Q: The target is a DUF1659 domain-containing protein from Eubacteriales: MSINSTHAETAMVVRYQTGLNAEGLPLTRQKSLAKVKESAAIEEVYAVATALFSLLEYPIVEIRRNSSYILTEE

The starting nanobody, numbered sequentially like the target, is: EVQLVESGGGLVQPGRSLTLSCAASGFTVSSNVMGWYRQAPGKQRELVALIFRSLIVYADSVKGRFTISRDNAKNSIYLQMNSLRPEDTALYYCAKHDPPRLGTNPRDNVYWGQGTQVTVSS

This is the structural model for those sequences.
Amino acid sequence: MSINSTHAETAMVVRYQTGLNAEGLPLTRQKSLAKVKESAAIEEVYAVATALFSLLEYPIVEIRRNSSYILTEE
Amino acid sequence: EVQLVESGGGLVQPGRSLTLSCAASGFTVSSNVMGWYRQAPGKQRELVALIFRSLIVYADSVKGRFTISRDNAKNSIYLQMNSLRPEDTALYYCAKHDPPRLGTNPRDNVYWGQGTQVTVSS
Repeated sequence: MSINSTHAETAMVVRYQTGLNAEGLPLTRQKSLAKVKESAAIEEVYAVATALFSLLEYPIVEIRRNSSYILTEE
Repeated sequence: EVQLVESGGGLVQPGRSLTLSCAASGFTVSSNVMGWYRQAPGKQRELVALIFRSLIVYADSVKGRFTISRDNAKNSIYLQMNSLRPEDTALYYCAKHDPPRLGTNPRDNVYWGQGTQVTVSS
């Protein structure tokens, strides 16, 4: 049995802190950039993600790269 | 010692094209995230395009019309702007982004050029 894995989509997701809630815990929001090349190096993704939010006054707290794949039987 | 000098702006008719240039000194463009931003009168500065190594990102409003590129030998980046519209009128800035640090204010990690004016009007 042979299973193929084909890349479907990669997205970059940035989480940033917009303030504090009533309990003093961080309020965060996310923003995604879709259609990132699967082959993009982690250093490139990280650097570009932080640059995309360079005009914001909010600190970035997390950056994720999400990739999805379609599995098929040959 | 970081310098960014934009050029190539001007007045053009809608539907025409322009190429902006940014000559950099004091650092190597190929080793940094470089970008084009624009600011129309009375509006906030907004991203147009970023380039770092093999990764390129465009704002949705310019995708398919604008192309960012890099010439490592001339230590320069470019913005090819096609199918220009009146809403593309703005002061266009070249930017260099310092390496990112989480938990810091990202605004403090950007170097800006003086800007070059692009005006799209009949």

A: Every structure and binding effect described here is computed, not measured.

Q: What happens when the binder's histidine 97 goes to serine?

A: His97, in CDR3, touches target Ala51 and hydrogen-bonds to target Ser54. The variant ties in silico, so the starting design remains the parent, the best so far. Ser97 keeps the Ala51 contact, and binder Tyr37 picks up a bond to target Ser54, perhaps compensating.

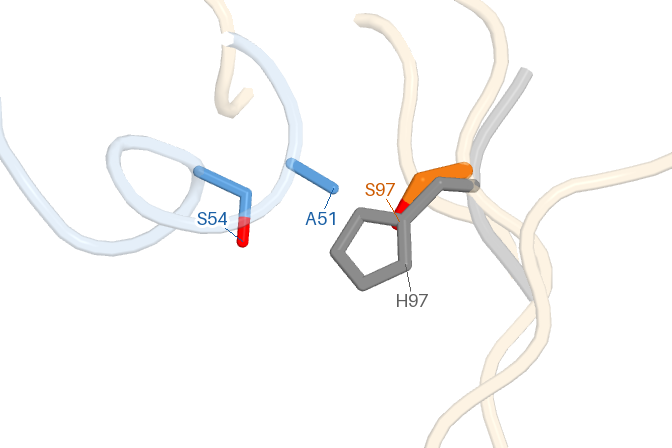
Histidine 97 to serine near target Ala51 and Ser54, with the old side chain gray, the new orange and target residues blue. Each close-up shows one of several predicted models, with close polar atoms joined by dashes; the description keeps to bonds found in a majority of the models.

Q: What about phenylalanine 52 to tyrosine, serine 54 to aspartate, aspartate 98 to serine and asparagine 105 to tyrosine?

A: In CDR2, Phe52 covers target Glu44, Ala47 and Val48, while Ser54 bonds to Glu44 through backbone and side chain. In CDR3, Asp98 has no steady partner and Asn105 grazes target Leu56 and Glu57. The calculation has no real preference, and the parent stays. Tyr105 gains packing along target Glu57 to Pro59, possibly offsetting repulsion between Asp54 and target Glu44.

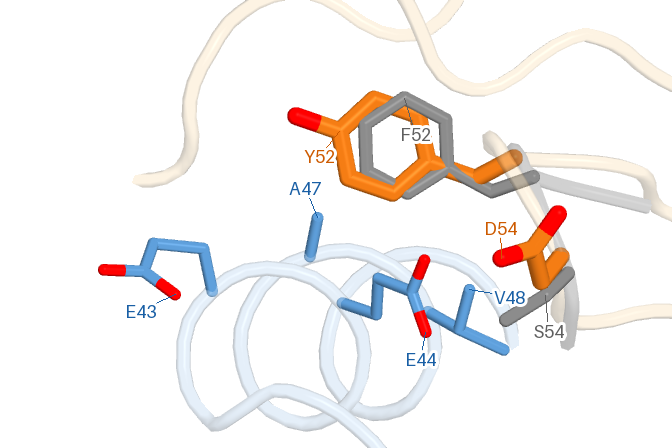
Phenylalanine 52 to tyrosine and serine 54 to aspartate near target Glu44, Ala47 and Val48.

Q: And arginine 53 to leucine with valine 57 to tryptophan?

A: These CDR2 residues touch target Glu44 and Leu33, respectively. The pair underperforms in silico. No reliable pose emerges, so contacts cannot explain why.

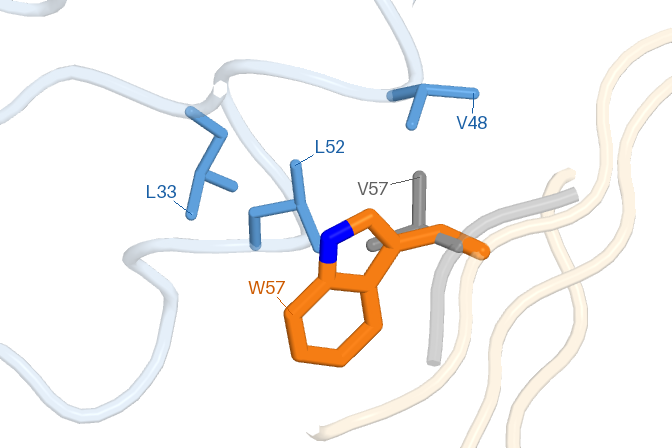
Valine 57 to tryptophan near target Leu33, Val48 and Leu52.

Q: Valine 33 to phenylalanine?

A: Val33, in CDR1, rests against Ala47 and Ala51 on the target helix. The calculation strongly disfavors this edit and cannot place the binder confidently. A ring is probably too large for so close an approach.

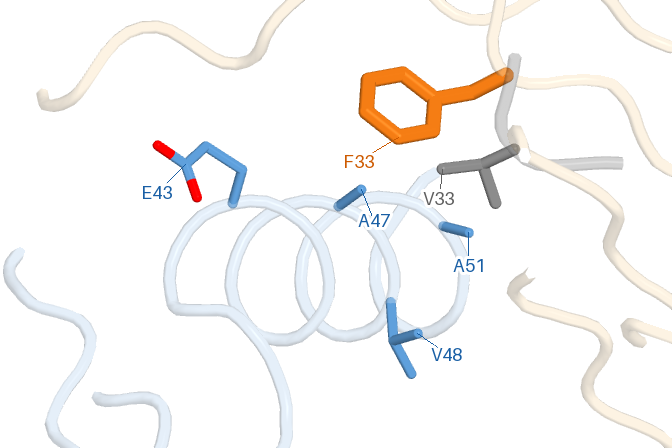
Valine 33 to phenylalanine near target Ala47 and Ala51.

Q: How about leucine 50 to tyrosine, glycine 103 to lysine, proline 106 to asparagine and arginine 107 to asparagine?

A: CDR2's Leu50 meets target Ala51 and Leu52. In CDR3, Gly103 bonds to target Ile60's backbone, Pro106 touches target Ser54 and Ile60, and Arg107 bonds to that serine's backbone and salt-bridges target Glu57. By the model, binding is far less likely. The pose is unresolved, and no single edit can be blamed.

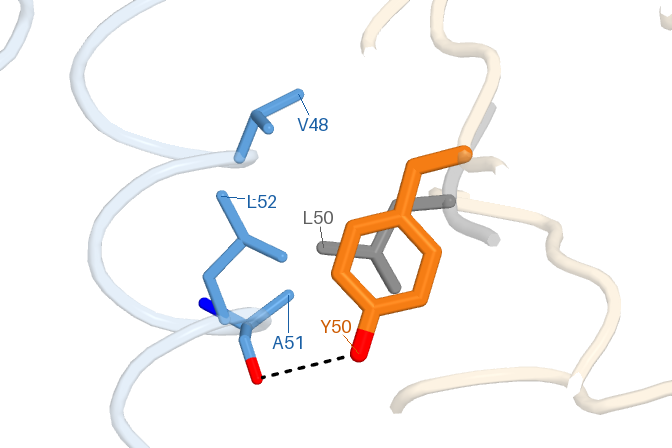
Leucine 50 to tyrosine near target Ala51 and Leu52.

Q: Serine 54 to aspartate, leucine 55 to alanine, glycine 103 to threonine and proline 106 to glycine?

A: CDR2's Leu55 nestles against target Val36, Glu44 and Val48; the others hold target Glu44, Ile60 and Ser54. This round underperforms in silico, without a dependable pose. Lost nonpolar packing may contribute.

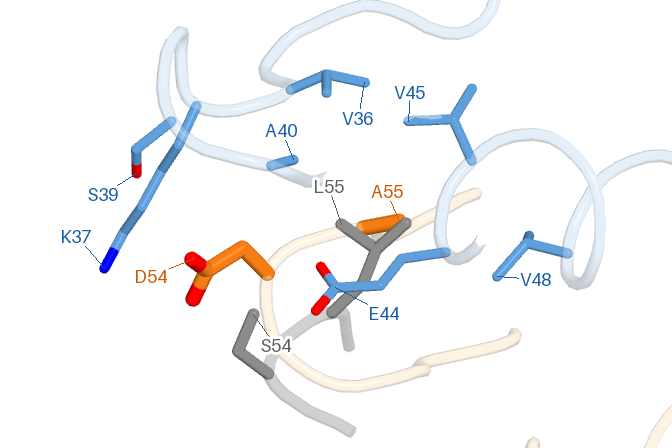
Leucine 55 to alanine and serine 54 to aspartate near target Val36, Glu44 and Val48.

Q: What of leucine 55 to isoleucine with asparagine 105 to phenylalanine?

A: Leu55 occupies that same patch, while Asn105 only skims target Leu56 and Glu57. The pair outperforms in silico and becomes the parent. Ile55 additionally reaches target Ala40 and Val45, and Phe105 lies against target Tyr58 and Pro59. Either gain in nonpolar contact could be responsible.

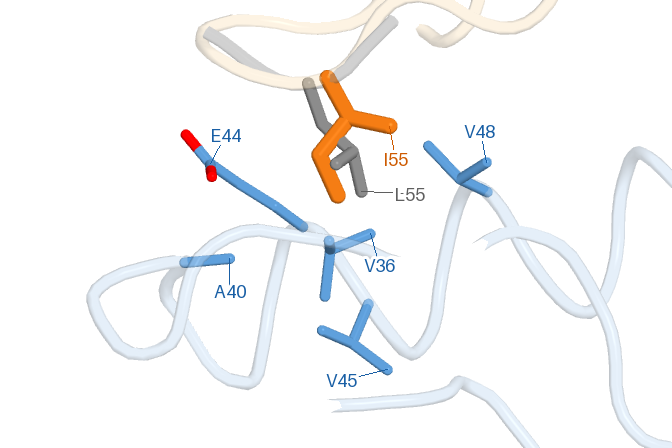
Leucine 55 to isoleucine near target Val36, Ala40, Val45 and Val48.

Q: Isoleucine 55 to arginine, valine 57 to tyrosine, proline 100 to threonine and threonine 104 to valine?

A: Ile55 fills its valine-lined patch, Val57 touches target Ala34, CDR3's Pro100 touches target Thr50, and Thr104 has no steady partner. The calculation heavily disfavors the set and finds no convincing pose. A charge among the target's valines is one plausible cause.

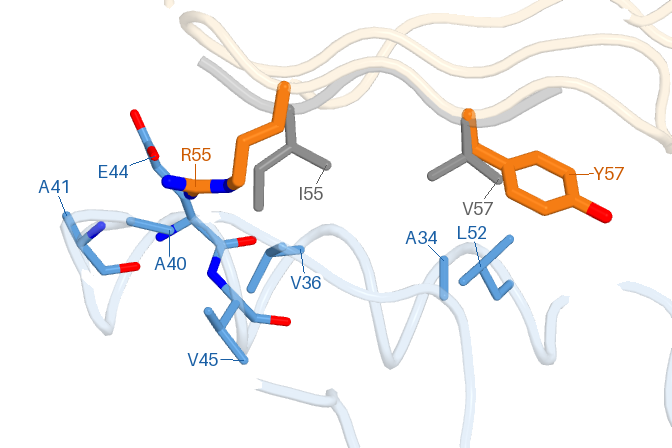
Isoleucine 55 to arginine and valine 57 to tyrosine, overlaid on the parent's pose near target Ala34, Val36 and Val45.

Q: Valine 33 to tyrosine, phenylalanine 52 to tryptophan, threonine 104 to serine and phenylalanine 105 to tyrosine?

A: Val33 and Phe52 share target Ala47 and Val48, Thr104 is unengaged, and Phe105 meets target Tyr58 and Pro59. This variant greatly underperforms in silico, its placement uncertain. Larger rings may crowd the helix.

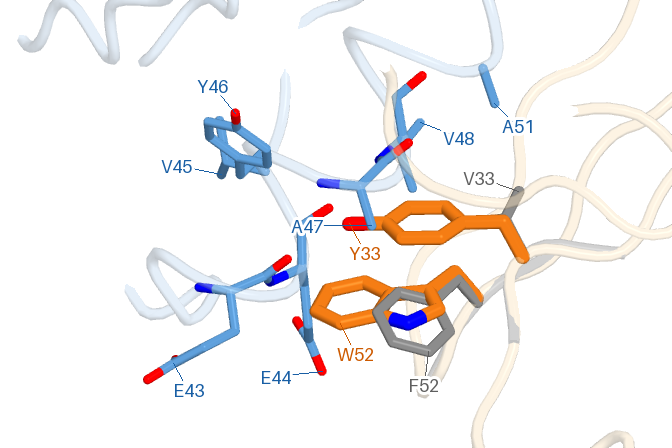
Valine 33 to tyrosine and phenylalanine 52 to tryptophan, overlaid on the parent's pose near target Ala47 and Val48.

Q: And isoleucine 55 to leucine with proline 100 to leucine?

A: Ile55 spans its nonpolar patch, and Pro100 touches target Thr50. The model makes binding less likely. Leu100 adds target Ile60, but binder Leu55 retains only target Glu44 and Val48, which may outweigh that gain.

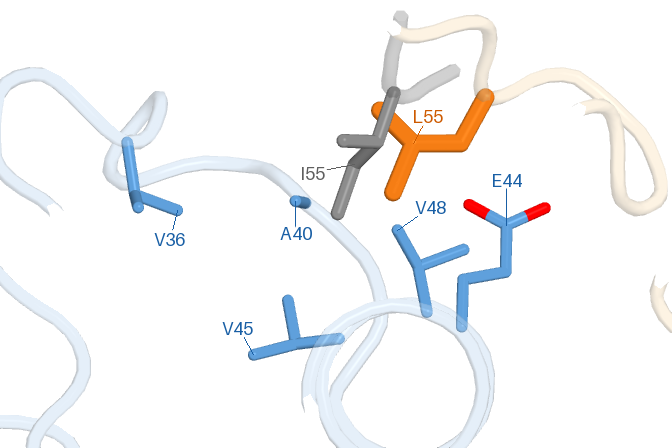
Isoleucine 55 to leucine near target Val36, Glu44 and Val48.

Q: Phenylalanine 52 to glycine?

A: The ring lies across target Glu44, Ala47 and Val48. Its removal is favored by the calculation and carried forward. Gly52 hardly reaches the target, but the backbones of binder Arg53 and Ile55 now hydrogen-bond to Glu44, and binder Pro99 meets Ala47. Losing the bulk probably lets CDR2 settle around the glutamate.

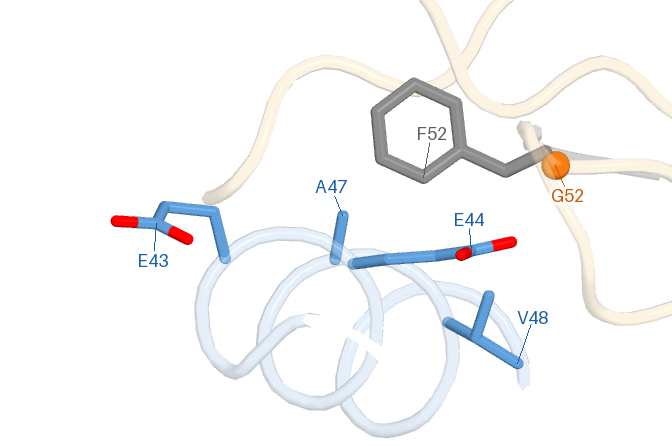
Phenylalanine 52 to glycine near target Glu44, Ala47 and Val48.

Q: Valine 33 to leucine, isoleucine 55 to tryptophan, histidine 97 to glutamine and arginine 107 to glutamate?

A: Val33, Ile55 and His97 all contact the target helix, and Arg107 pairs with target Glu57. Modelled binding becomes much less likely, with no trustworthy pose. Crowding and charge repulsion are both candidates.

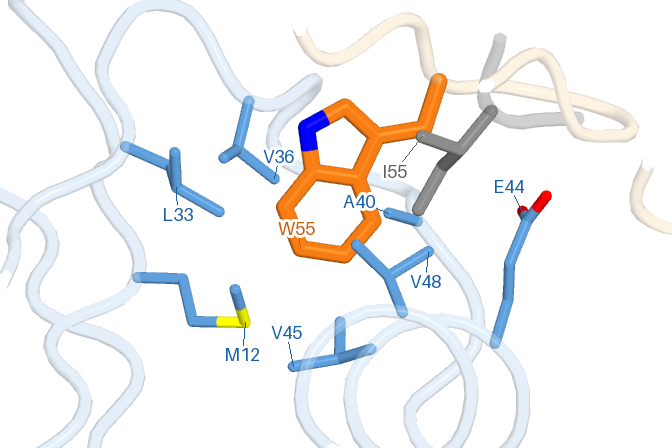
Isoleucine 55 to tryptophan near target Val36, Val45 and Val48.

Q: What does serine 54 to arginine do?

A: Binder Ser54 holds target Glu44 by backbone and hydroxyl. The edit underperforms in silico. Only the backbone bond survives and no salt bridge forms, suggesting that a short donor fits here better than a long cation.

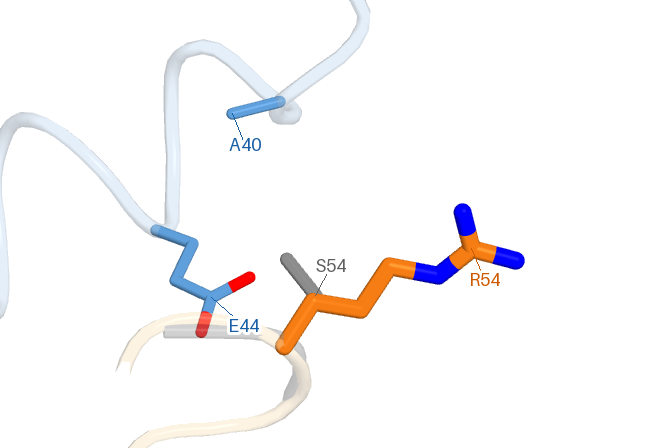
Serine 54 to arginine near target Ala40 and Glu44.

Q: Histidine 97 to glutamine with proline 106 to threonine?

A: His97 touches target Ala51 and bonds to target Ser54; Pro106 rests on target Phe53 and Ile60. The calculation disfavors the pair. Gln97 loses the bond, yet Thr106 and binder Tyr37 gain others, so contacts leave this unexplained.

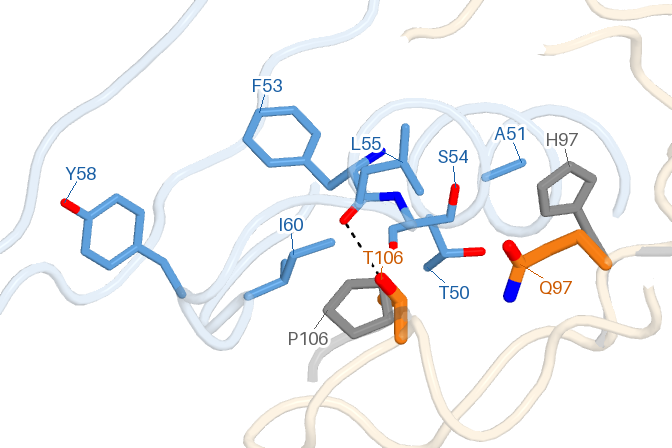
Proline 106 to threonine and histidine 97 to glutamine near target Ala51, Phe53 and Ser54.

Q: Arginine 53 to glutamine, aspartate 98 to proline, threonine 104 to glycine and valine 110 to isoleucine?

A: Arg53's backbone bonds to target Glu44; the others, in CDR3, make glancing contact at most. This round outperforms in silico and supplies the new parent. Gln53 keeps the bond, framework Arg45 reaches target Leu55, and binder Pro100 replaces Pro99 against target Tyr46 and Ala47, although binder His97 loses its hydrogen bond. CDR3 reshaping may help, but no edit is isolated.

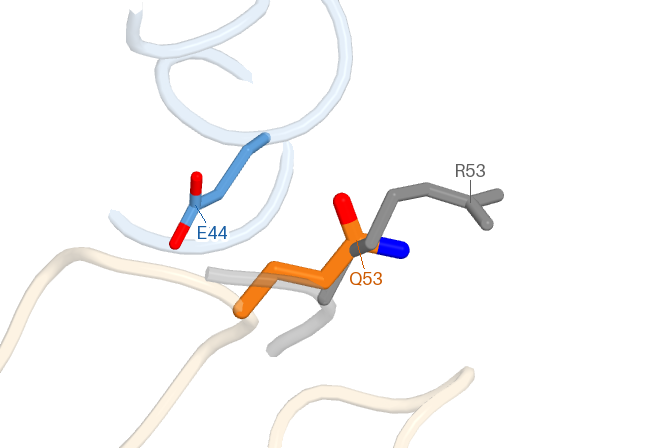
Arginine 53 to glutamine near target Glu44.

Q: How about leucine 50 to tyrosine with isoleucine 110 to glutamine?

A: Leu50 sits on target Ala51 and Leu52, while Ile110 brushes target Ser54 and Leu55. The pair is strongly disfavored by the calculation and lacks a credible pose. Both variants carrying Tyr50 fare this way, hinting that the ring does not fit.

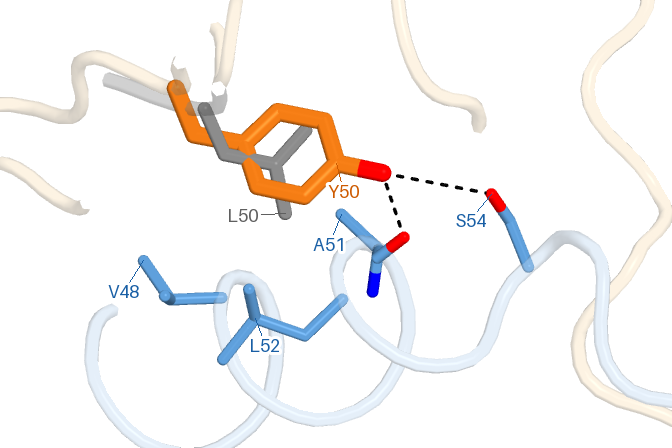
Leucine 50 to tyrosine near target Val48, Ala51 and Leu52.

Q: Serine 54 to tyrosine, valine 57 to lysine, proline 100 to tryptophan and arginine 107 to lysine?

A: Ser54 bonds to target Glu44, Val57 skirts nonpolar target residues, Pro100 covers target Tyr46, Ala47 and Thr50, and Arg107 now holds target Leu55. By the model, this variant is far less likely to bind. It has no settled pose, so crowding by the rings is only a guess.

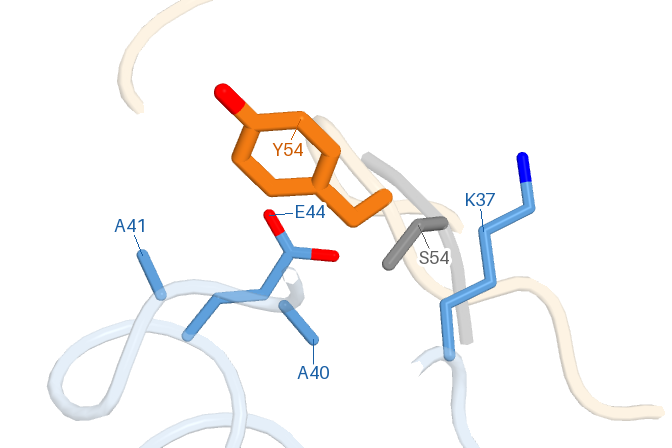
Serine 54 to tyrosine near target Ala40 and Glu44.

Q: Isoleucine 55 to leucine with proline 100 to glycine?

A: Ile55 fills the patch around target Val45, and Pro100 covers target Tyr46, Ala47 and Thr50. The pair underperforms sharply in silico. Binder Leu55 keeps isoleucine's contacts this time, whereas Gly100 nearly lets go. That points tentatively to losing proline's packing and rigidity.

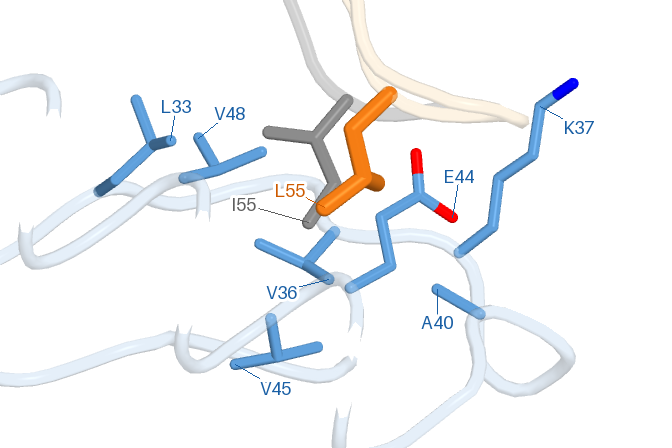
Isoleucine 55 to leucine near target Val36, Val45 and Val48.

Q: And valine 33 to isoleucine with serine 54 to arginine?

A: Val33 touches target Ala47 and Val48, and Ser54 bonds to target Glu44. The calculation disfavors this round. Ile33 keeps the same partners; Arg54 gains target Ser39 and Ala40 but lacks the side-chain bond to Glu44, plausibly the same cost as when it appears alone.

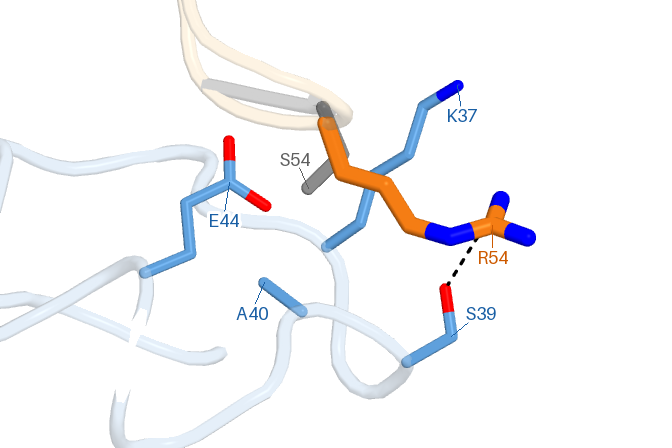
Serine 54 to arginine near target Ser39, Ala40 and Glu44.

Q: Which design comes out best?

A: It carries phenylalanine 52 to glycine, arginine 53 to glutamine, leucine 55 to isoleucine, aspartate 98 to proline, threonine 104 to glycine, asparagine 105 to phenylalanine and valine 110 to isoleucine. It far outperforms the start in silico, with moderate confidence in its predicted interface: EVQLVESGGGLVQPGRSLTLSCAASGFTVSSNVMGWYRQAPGKQRELVALIGQSIIVYADSVKGRFTISRDNAKNSIYLQMNSLRPEDTALYYCAKHPPPRLGGFPRDNIYWGQGTQVTVSS

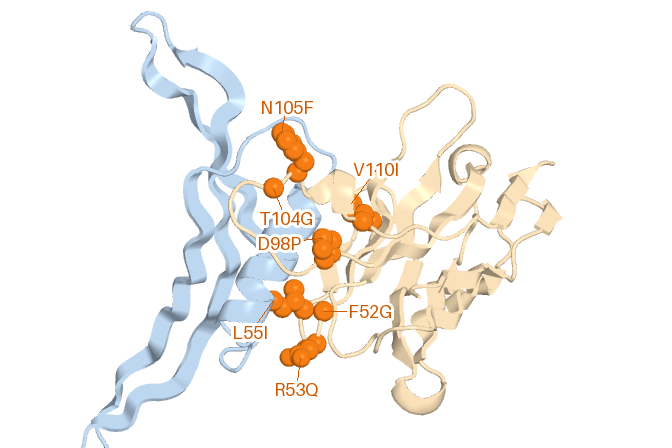
The final complex, with the target pale blue, the binder pale orange and changed side chains as orange spheres.

Q: What does this target want from a binder?

A: The predictions favor a close fit along its helix. Target Glu44 takes hydrogen bonds from the backbone of binder residues 53 to 55, with glycine preferred over phenylalanine at 52 and serine supplying a hydroxyl at 54. Compact nonpolar binder residues do much of the packing: Ile55 among the target's valines, Val33 on target Ala47 and Val48, Leu50 on target Ala51 and Leu52, and Pro100 beside target Tyr46. Binder Tyr37, Arg45, Arg107 and Trp112 surround target Leu55.

Single edits argue against phenylalanine at binder position 33 and arginine at 54. With less certainty, since the edits come in groups, the predictions also disfavor tyrosine at 50, tiny, charged or bulky residues at 55, and replacing Pro100, Pro106 or Arg107.